Q: A tryptophan on a short helix marks this site on UPF0235 protein DND132_0313, from Desulfovibrionales. The binder is a nanobody, and numbering runs sequentially along each chain.

Target: MFVSERESGWALDVWAQPGARKDEVAGEYQGCLKVRLRAPAVDNKANKGLVAYIARLLQLKKSQVEIVSGHASRRKHLALNTAGEPDWGSLLSGNAPQ

Starting nanobody: QVQLVESGGGLVRTGGSLRLSCAASGSGLGLFNFKWYRQAPGLQREWIATIGLSGSVKYASSVEGRFTGSRENEETVYLYLNNLEPEDTAVYYCEVLDLSYLRSYWGQGTQVTVSS

A model of the two together, with the target as the first chain:
Amino acid sequence: MFVSERESGWALDVWAQPGARKDEVAGEYQGCLKVRLRAPAVDNKANKGLVAYIARLLQLKKSQVEIVSGHASRRKHLALNTAGEPDWGSLLSGNAPQ
Amino acid sequence: QVQLVESGGGLVRTGGSLRLSCAASGSGLGLFNFKWYRQAPGLQREWIATIGLSGSVKYASSVEGRFTGSRENEETVYLYLNNLEPEDTAVYYCEVLDLSYLRSYWGQGTQVTVSS
């Protein structure tokens, strides 16, 4: 279960796959939202790419998306710092055919 | 697999009210995001409301103030249609997004007819 409500905002568990052909949601994997990223796994580029992609998908500012843990891991715990609930349907529009 | 049942449509006079319901079953609980749409004859399907996991509701400007969405529980939502006008005549559809599998499901629709 990769979505959970926090005291202030939401949390999202992500399985990041850097070095892909494009940014896309790739379904569920090991209880995480699997996300492929164009950004390479070097110099924090994958983390920046993930934050930017998730922010764009959920119509949030980059400053509203924070990696709380897992900076050096594929499994990442993100905070979504938002007053309102995101439109989770947007994750479907990012989803590749599986 | 999710099974989805819409109900509550019918014929009402201008100014009347209806309560539509959408019930989802057959999958895990608590991760359902619901959307309401309507489609009038000859027109494109129109999004009218989104009911989130927390019970929060967003509305299209065309219905804000007249329609009220609510979440009864993890599997059931309502749409209260108030101050109905003939232009609200449409088939009303529920879409449920099961976040556990990133799949959406649609109901068959429920007809709302508003007479003058």

How do they meet?

A: That tryptophan, target W88, touches binder L53 in CDR2 and L97 and L99 in CDR3. Binder L53, S54 and S56 hydrogen-bond to target E85, and binder K35 forms a salt bridge with target D87. These structures, and every verdict on whether binding rises, falls or holds, are computed rather than measured.

Q: For the first trial, estimate whether L102D in CDR3 improves, impairs or maintains binding.

A: It likely impairs it severely. The leucine lies against target F2, G27 and L91, whereas the variant cannot be placed reliably on the target. In this starting sequence, a charge may be a poor substitute for those nonpolar contacts.

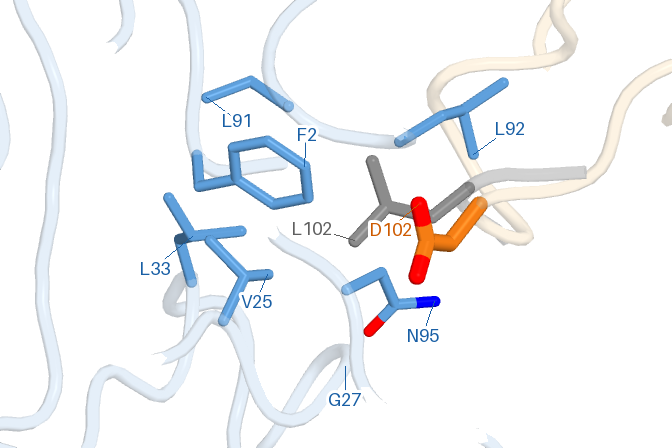
L102D laid onto the starting pose near target F2, G27 and L91, with the old side chain gray, the new one orange and target residues blue. Throughout, dashed lines are the polar contacts of just the one model drawn; the text follows the consensus of the predictions, so the two can differ.

Q: How does G52N in CDR2 stack up against the starting design?

A: Behind it, by prediction. The glycine only grazes target E85, and asparagine rests against it. However, binder L53 loses target W10 and W88, while F32 replaces L31 at the target's N-terminus. Dislodging L53 may outweigh the added contact.

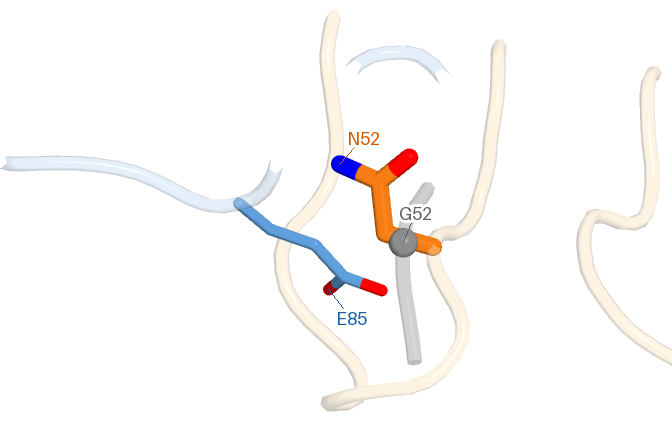
G52N beside target E85.

Q: Is L53M/S54H, also in CDR2, deleterious to binding?

A: Yes, it is predicted to be highly deleterious. Both positions still touch target W10, but their hydrogen bonds to E85 vanish and position 53 leaves W88. Binder F32 takes up contact with target M1, V3 and W88, apparently without compensating. Neither mutation can be blamed individually.

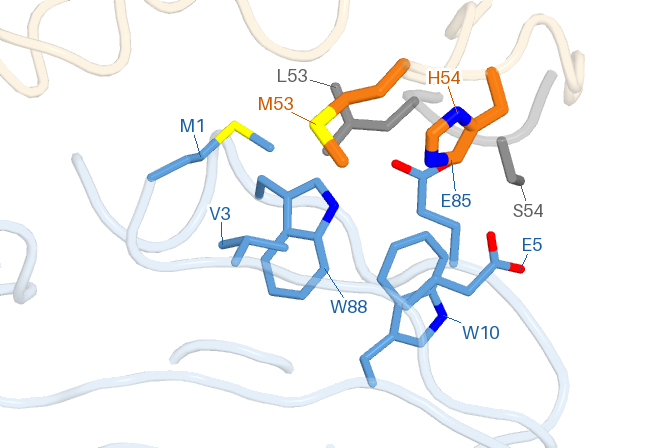
L53M/S54H with target W10, E85 and W88.

Q: Say we engineer D98A into CDR3. Gain, loss or no real change?

A: A predicted gain, so this becomes the current lead. Neither side chain holds a steady contact with the target. Elsewhere, binder F32 settles against target M1, F2 and V3, while L31 leaves M1 and L99 leaves W88. Removing a charge may let the loops settle differently, but the contacts offer no direct explanation.

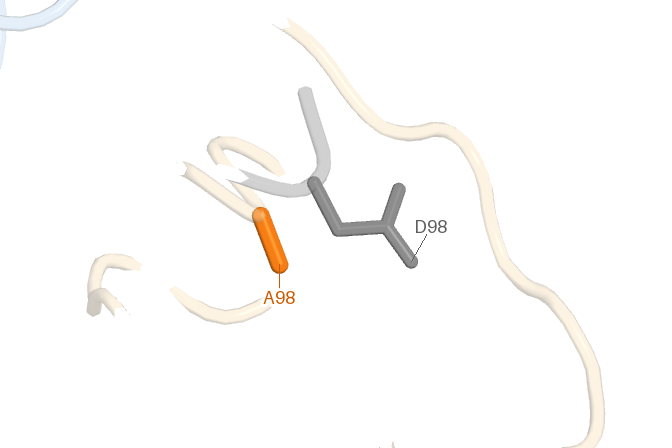
D98A, with no target residue near enough to draw.

Q: If we introduce F32Y/N33K in CDR1, should we expect the current lead to improve?

A: No, expect a steep decline. Binder F32 nestles among target M1, F2, V3 and W88, and N33 hydrogen-bonds to D87. With both changed, no trustworthy arrangement emerges. A hydroxyl in that nonpolar patch or a long lysine beside it could be responsible.

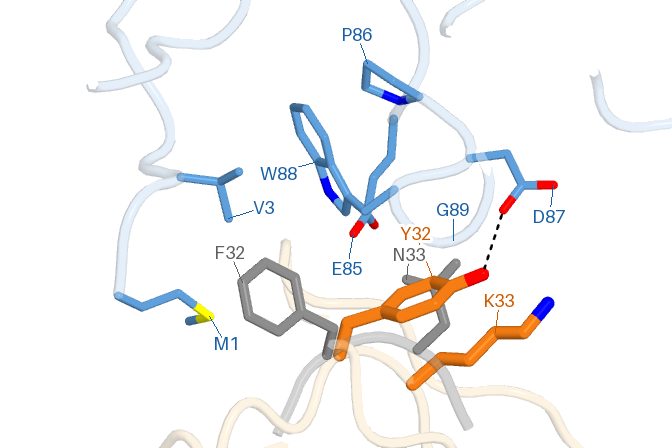
F32Y/N33K near target M1, V3, D87 and W88.

Q: What is your estimate for G30S in CDR1?

A: It likely maintains binding. Serine turns a glancing touch on target M1 into a fuller contact, and binder L53 reaches target V3. These additions seem to matter little, and the current lead keeps its glycine.

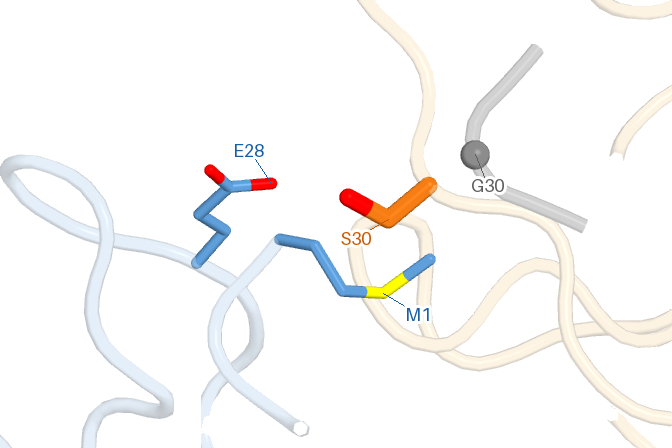
G30S with target M1 and E28.

Q: How does G52K in CDR2 compare with the current lead?

A: Roughly level in predicted binding, so it is not kept. Lysine leans on target E85, which glycine hardly reaches, but forms no salt bridge. Binder N33 and S56 lose their hydrogen bonds to target D87 and E85, and L53 loses W10. The gains and losses may cancel.

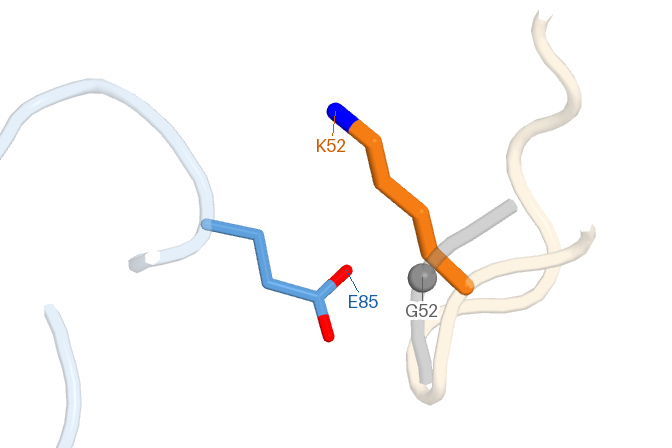
G52K beside target E85.

Q: Is S54R in CDR2 deleterious?

A: Yes, strongly so in the prediction. Serine touches target W10 and hydrogen-bonds to E85 through both backbone and side chain. Arginine keeps W10 and gains a salt bridge with target E5, but gives up the E85 bonds. The short polar link to E85 appears to be worth more than the new charge pair.

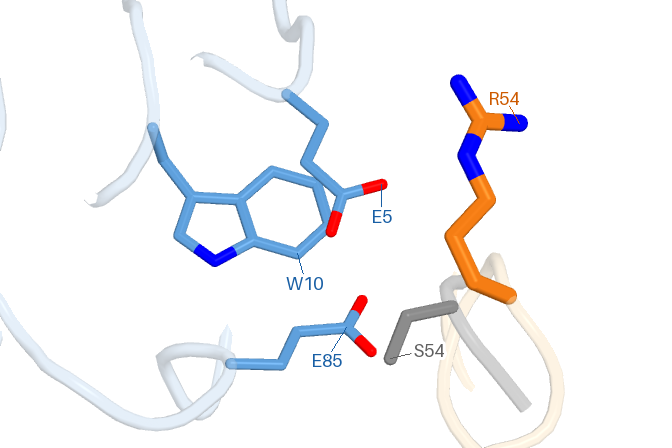
S54R with target E5, W10 and E85.

Q: Say we put G52R into CDR2. Gain, loss or no real change?

A: No real change is predicted, and the current lead stands. Like lysine, arginine lies along target E85 without a salt bridge, and the same contacts of binder N33, L53 and S56 disappear. A positive charge near a glutamate does not guarantee that they pair.

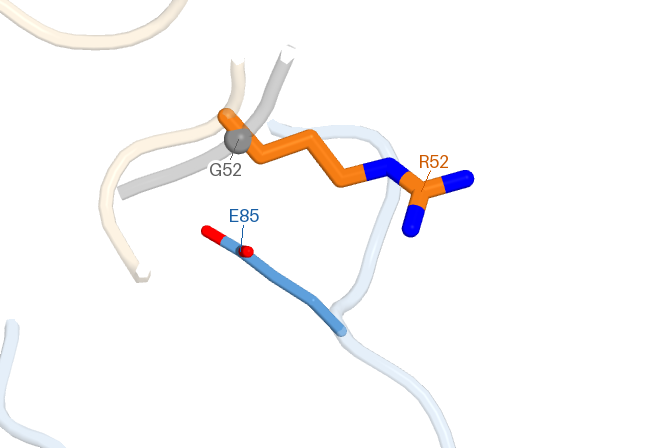
G52R beside target E85.

Q: If we introduce L102M in CDR3, should we expect improvement?

A: No, expect no meaningful change, so leucine stays. Methionine retains leucine's contacts with target A26, G27 and L92 and adds V25, while binder N33 loses its bond to target D87. One flexible nonpolar side chain seems to stand in for the other.

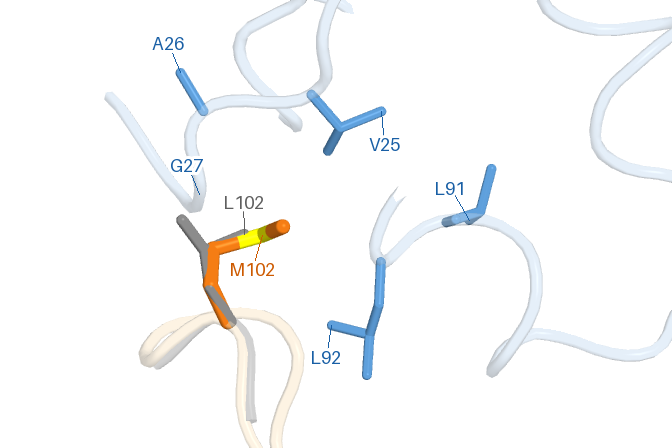
L102M with target V25, A26, G27 and L92.

Q: Estimate the effect of S54I in CDR2.

A: It likely impairs binding. Isoleucine touches target E5 and W10, but serine's hydrogen bonds to E85 are gone. Binder L53 also loses target W10, and L97 loses L92. Every replacement at position 54 so far breaks the E85 link, which suggests that a small side chain with a hydroxyl suits this spot.

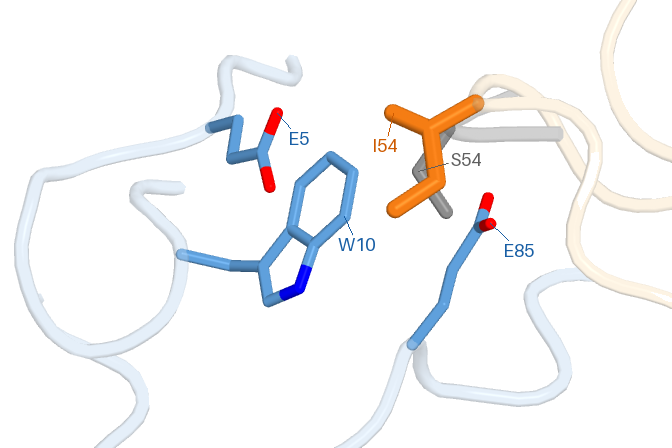
S54I with target E5, W10 and E85.

Q: How does F32L in CDR1 stack up against the current lead?

A: It is predicted to fall behind. Leucine keeps target F2 and W88 but misses M1 and V3, which phenylalanine also covers. Binder L53 trades target W10 for V3, L99 trades L91 for E28, and L97 loses W88. The smaller side chain may fill this nonpolar patch less well.

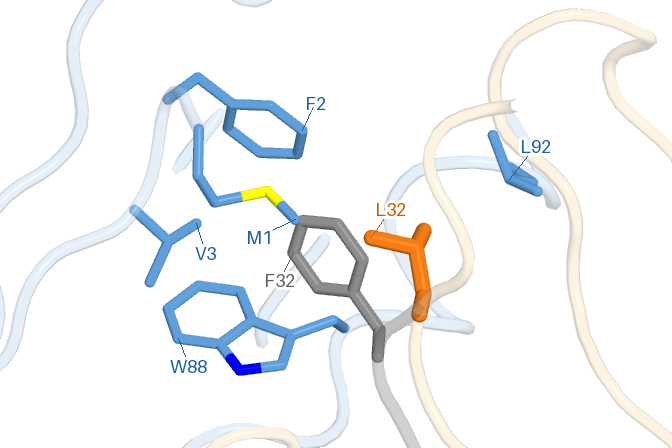
F32L with target M1, F2, V3 and W88.

Q: Is L53D in CDR2 deleterious?

A: Yes, the predicted damage is large. Leucine sits among target M1, W10 and W88, with its backbone bonded to E85. With aspartate, the binder finds no dependable position. A negative charge is probably ill suited to a spot between tryptophans and next to a glutamate.

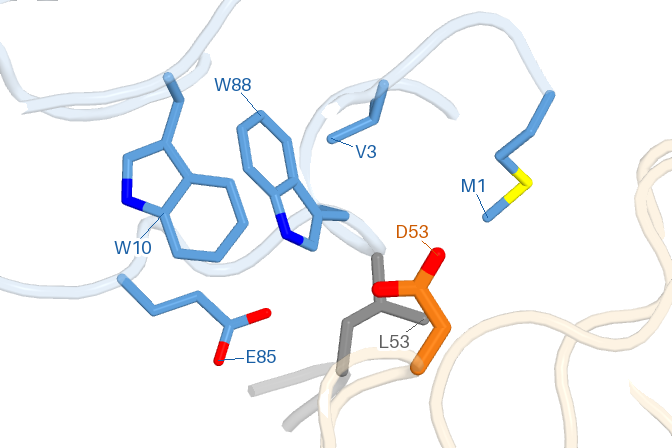
L53D near target M1, W10, E85 and W88.

Q: Say we engineer L99N into CDR3. Which way does binding go?

A: A loss is predicted. Leucine contacts target F2, L91 and L92, whereas asparagine touches M1 and hydrogen-bonds to E28. Binder S100 loses its own bond to E28, L97 leaves target G89, and L102 swaps A26 for F2. The new polar contact seems a poor return for the nonpolar ones given up.

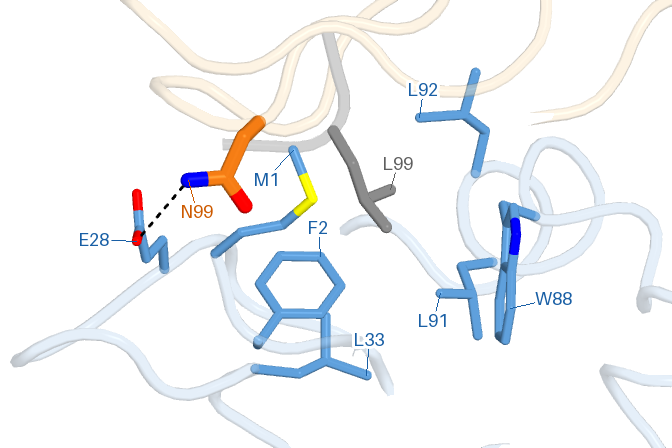
L99N with target M1, F2, E28, L91 and L92.

Q: If we introduce N33V/Y101L, in CDR1 and CDR3 respectively, should we expect improvement?

A: Yes, improvement is expected, and both mutations join D98A in the current lead. Position 33 exchanges a hydrogen bond to target D87 for contact with W88, while position 101 has no lasting contact before or after. Binder L99 regains W88, L102 reaches target L33, and L31 returns to M1 as F32 withdraws from M1, F2 and V3. Better coverage of W88 is a plausible cause, but neither mutation is tested alone.

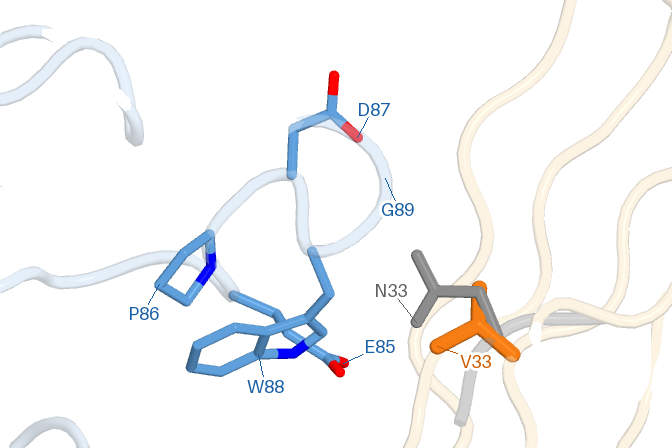
N33V with target D87 and W88.

Q: What is your estimate for L53R/R103Q, in CDR2 and CDR3?

A: It likely impairs binding greatly. Arginine at 53 keeps target W10 and the backbone bond to E85, but loses leucine's contacts with V3 and W88. Position 103 only skims target L92 either way. That points toward L53R, in line with the other replacements there, though this pair cannot prove it.

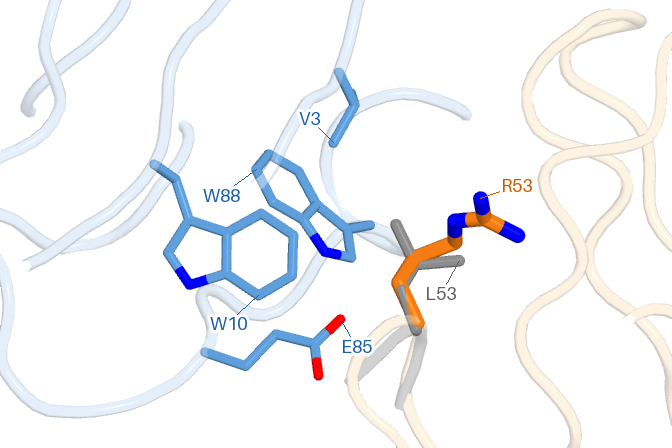
L53R with target V3, W10, E85 and W88.

Q: How does L102D in CDR3 stack up when made in the current lead?

A: Ahead of it in predicted binding, so it is kept. Leucine touches target G27, L33, L91 and N95. Aspartate retains only G27, but hydrogen-bonds to the backbone and side chain of S93. Binder L31 gains target V3, L99 gains F2, and K58 bonds to the backbone of E85.

The same mutation fares very badly in the starting design. The intervening mutations may position CDR3 so that aspartate finds a polar partner, and D98A has removed a nearby negative charge, but neither explanation is isolated.

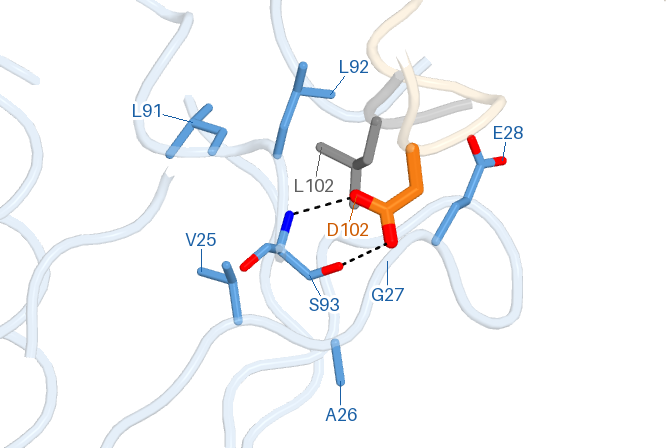
L102D with target G27, L91 and S93.

Q: Which design is best overall?

A: The one carrying N33V/D98A/Y101L/L102D. It is predicted to bind far better than the start, with a confidently modelled interface.

Final nanobody: QVQLVESGGGLVRTGGSLRLSCAASGSGLGLFVFKWYRQAPGLQREWIATIGLSGSVKYASSVEGRFTGSRENEETVYLYLNNLEPEDTAVYYCEVLALSLDRSYWGQGTQVTVSS

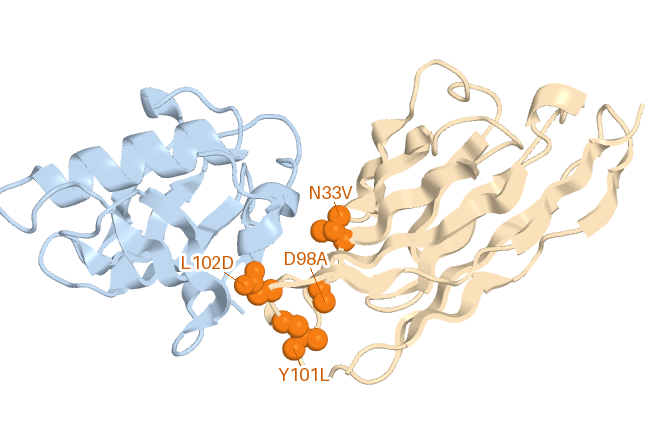
The final complex, with the target pale blue, the binder pale orange and side chains that differ from the start as orange spheres.

Q: What does this target want from a binder?

A: The predictions favor nonpolar cover for target W88, W10, L92 and the N-terminal M1, F2 and V3. Binder L31, V33, L53, L97 and L99 supply it, with the strongest evidence for leucine at 53 and 99. Phenylalanine is preferred to leucine at 32 where tested.

They also favor hydrogen bonds around that patch. Target E85 is held by binder S54, S56, K58 and the backbone of L53, target E28 by S100, and target S93 by D102. Serine at 54 beats every replacement tried, and alanine beats aspartate at 98. Aspartate at 102 helps only with the other retained mutations in place.

The changes to avoid are charge at 53, bulk at 54, a polar side chain at 99, and F32Y/N33K together. Larger side chains at 30 and 52 bring no predicted benefit, and a new salt bridge appears not to repay the loss of the bonds to target E85.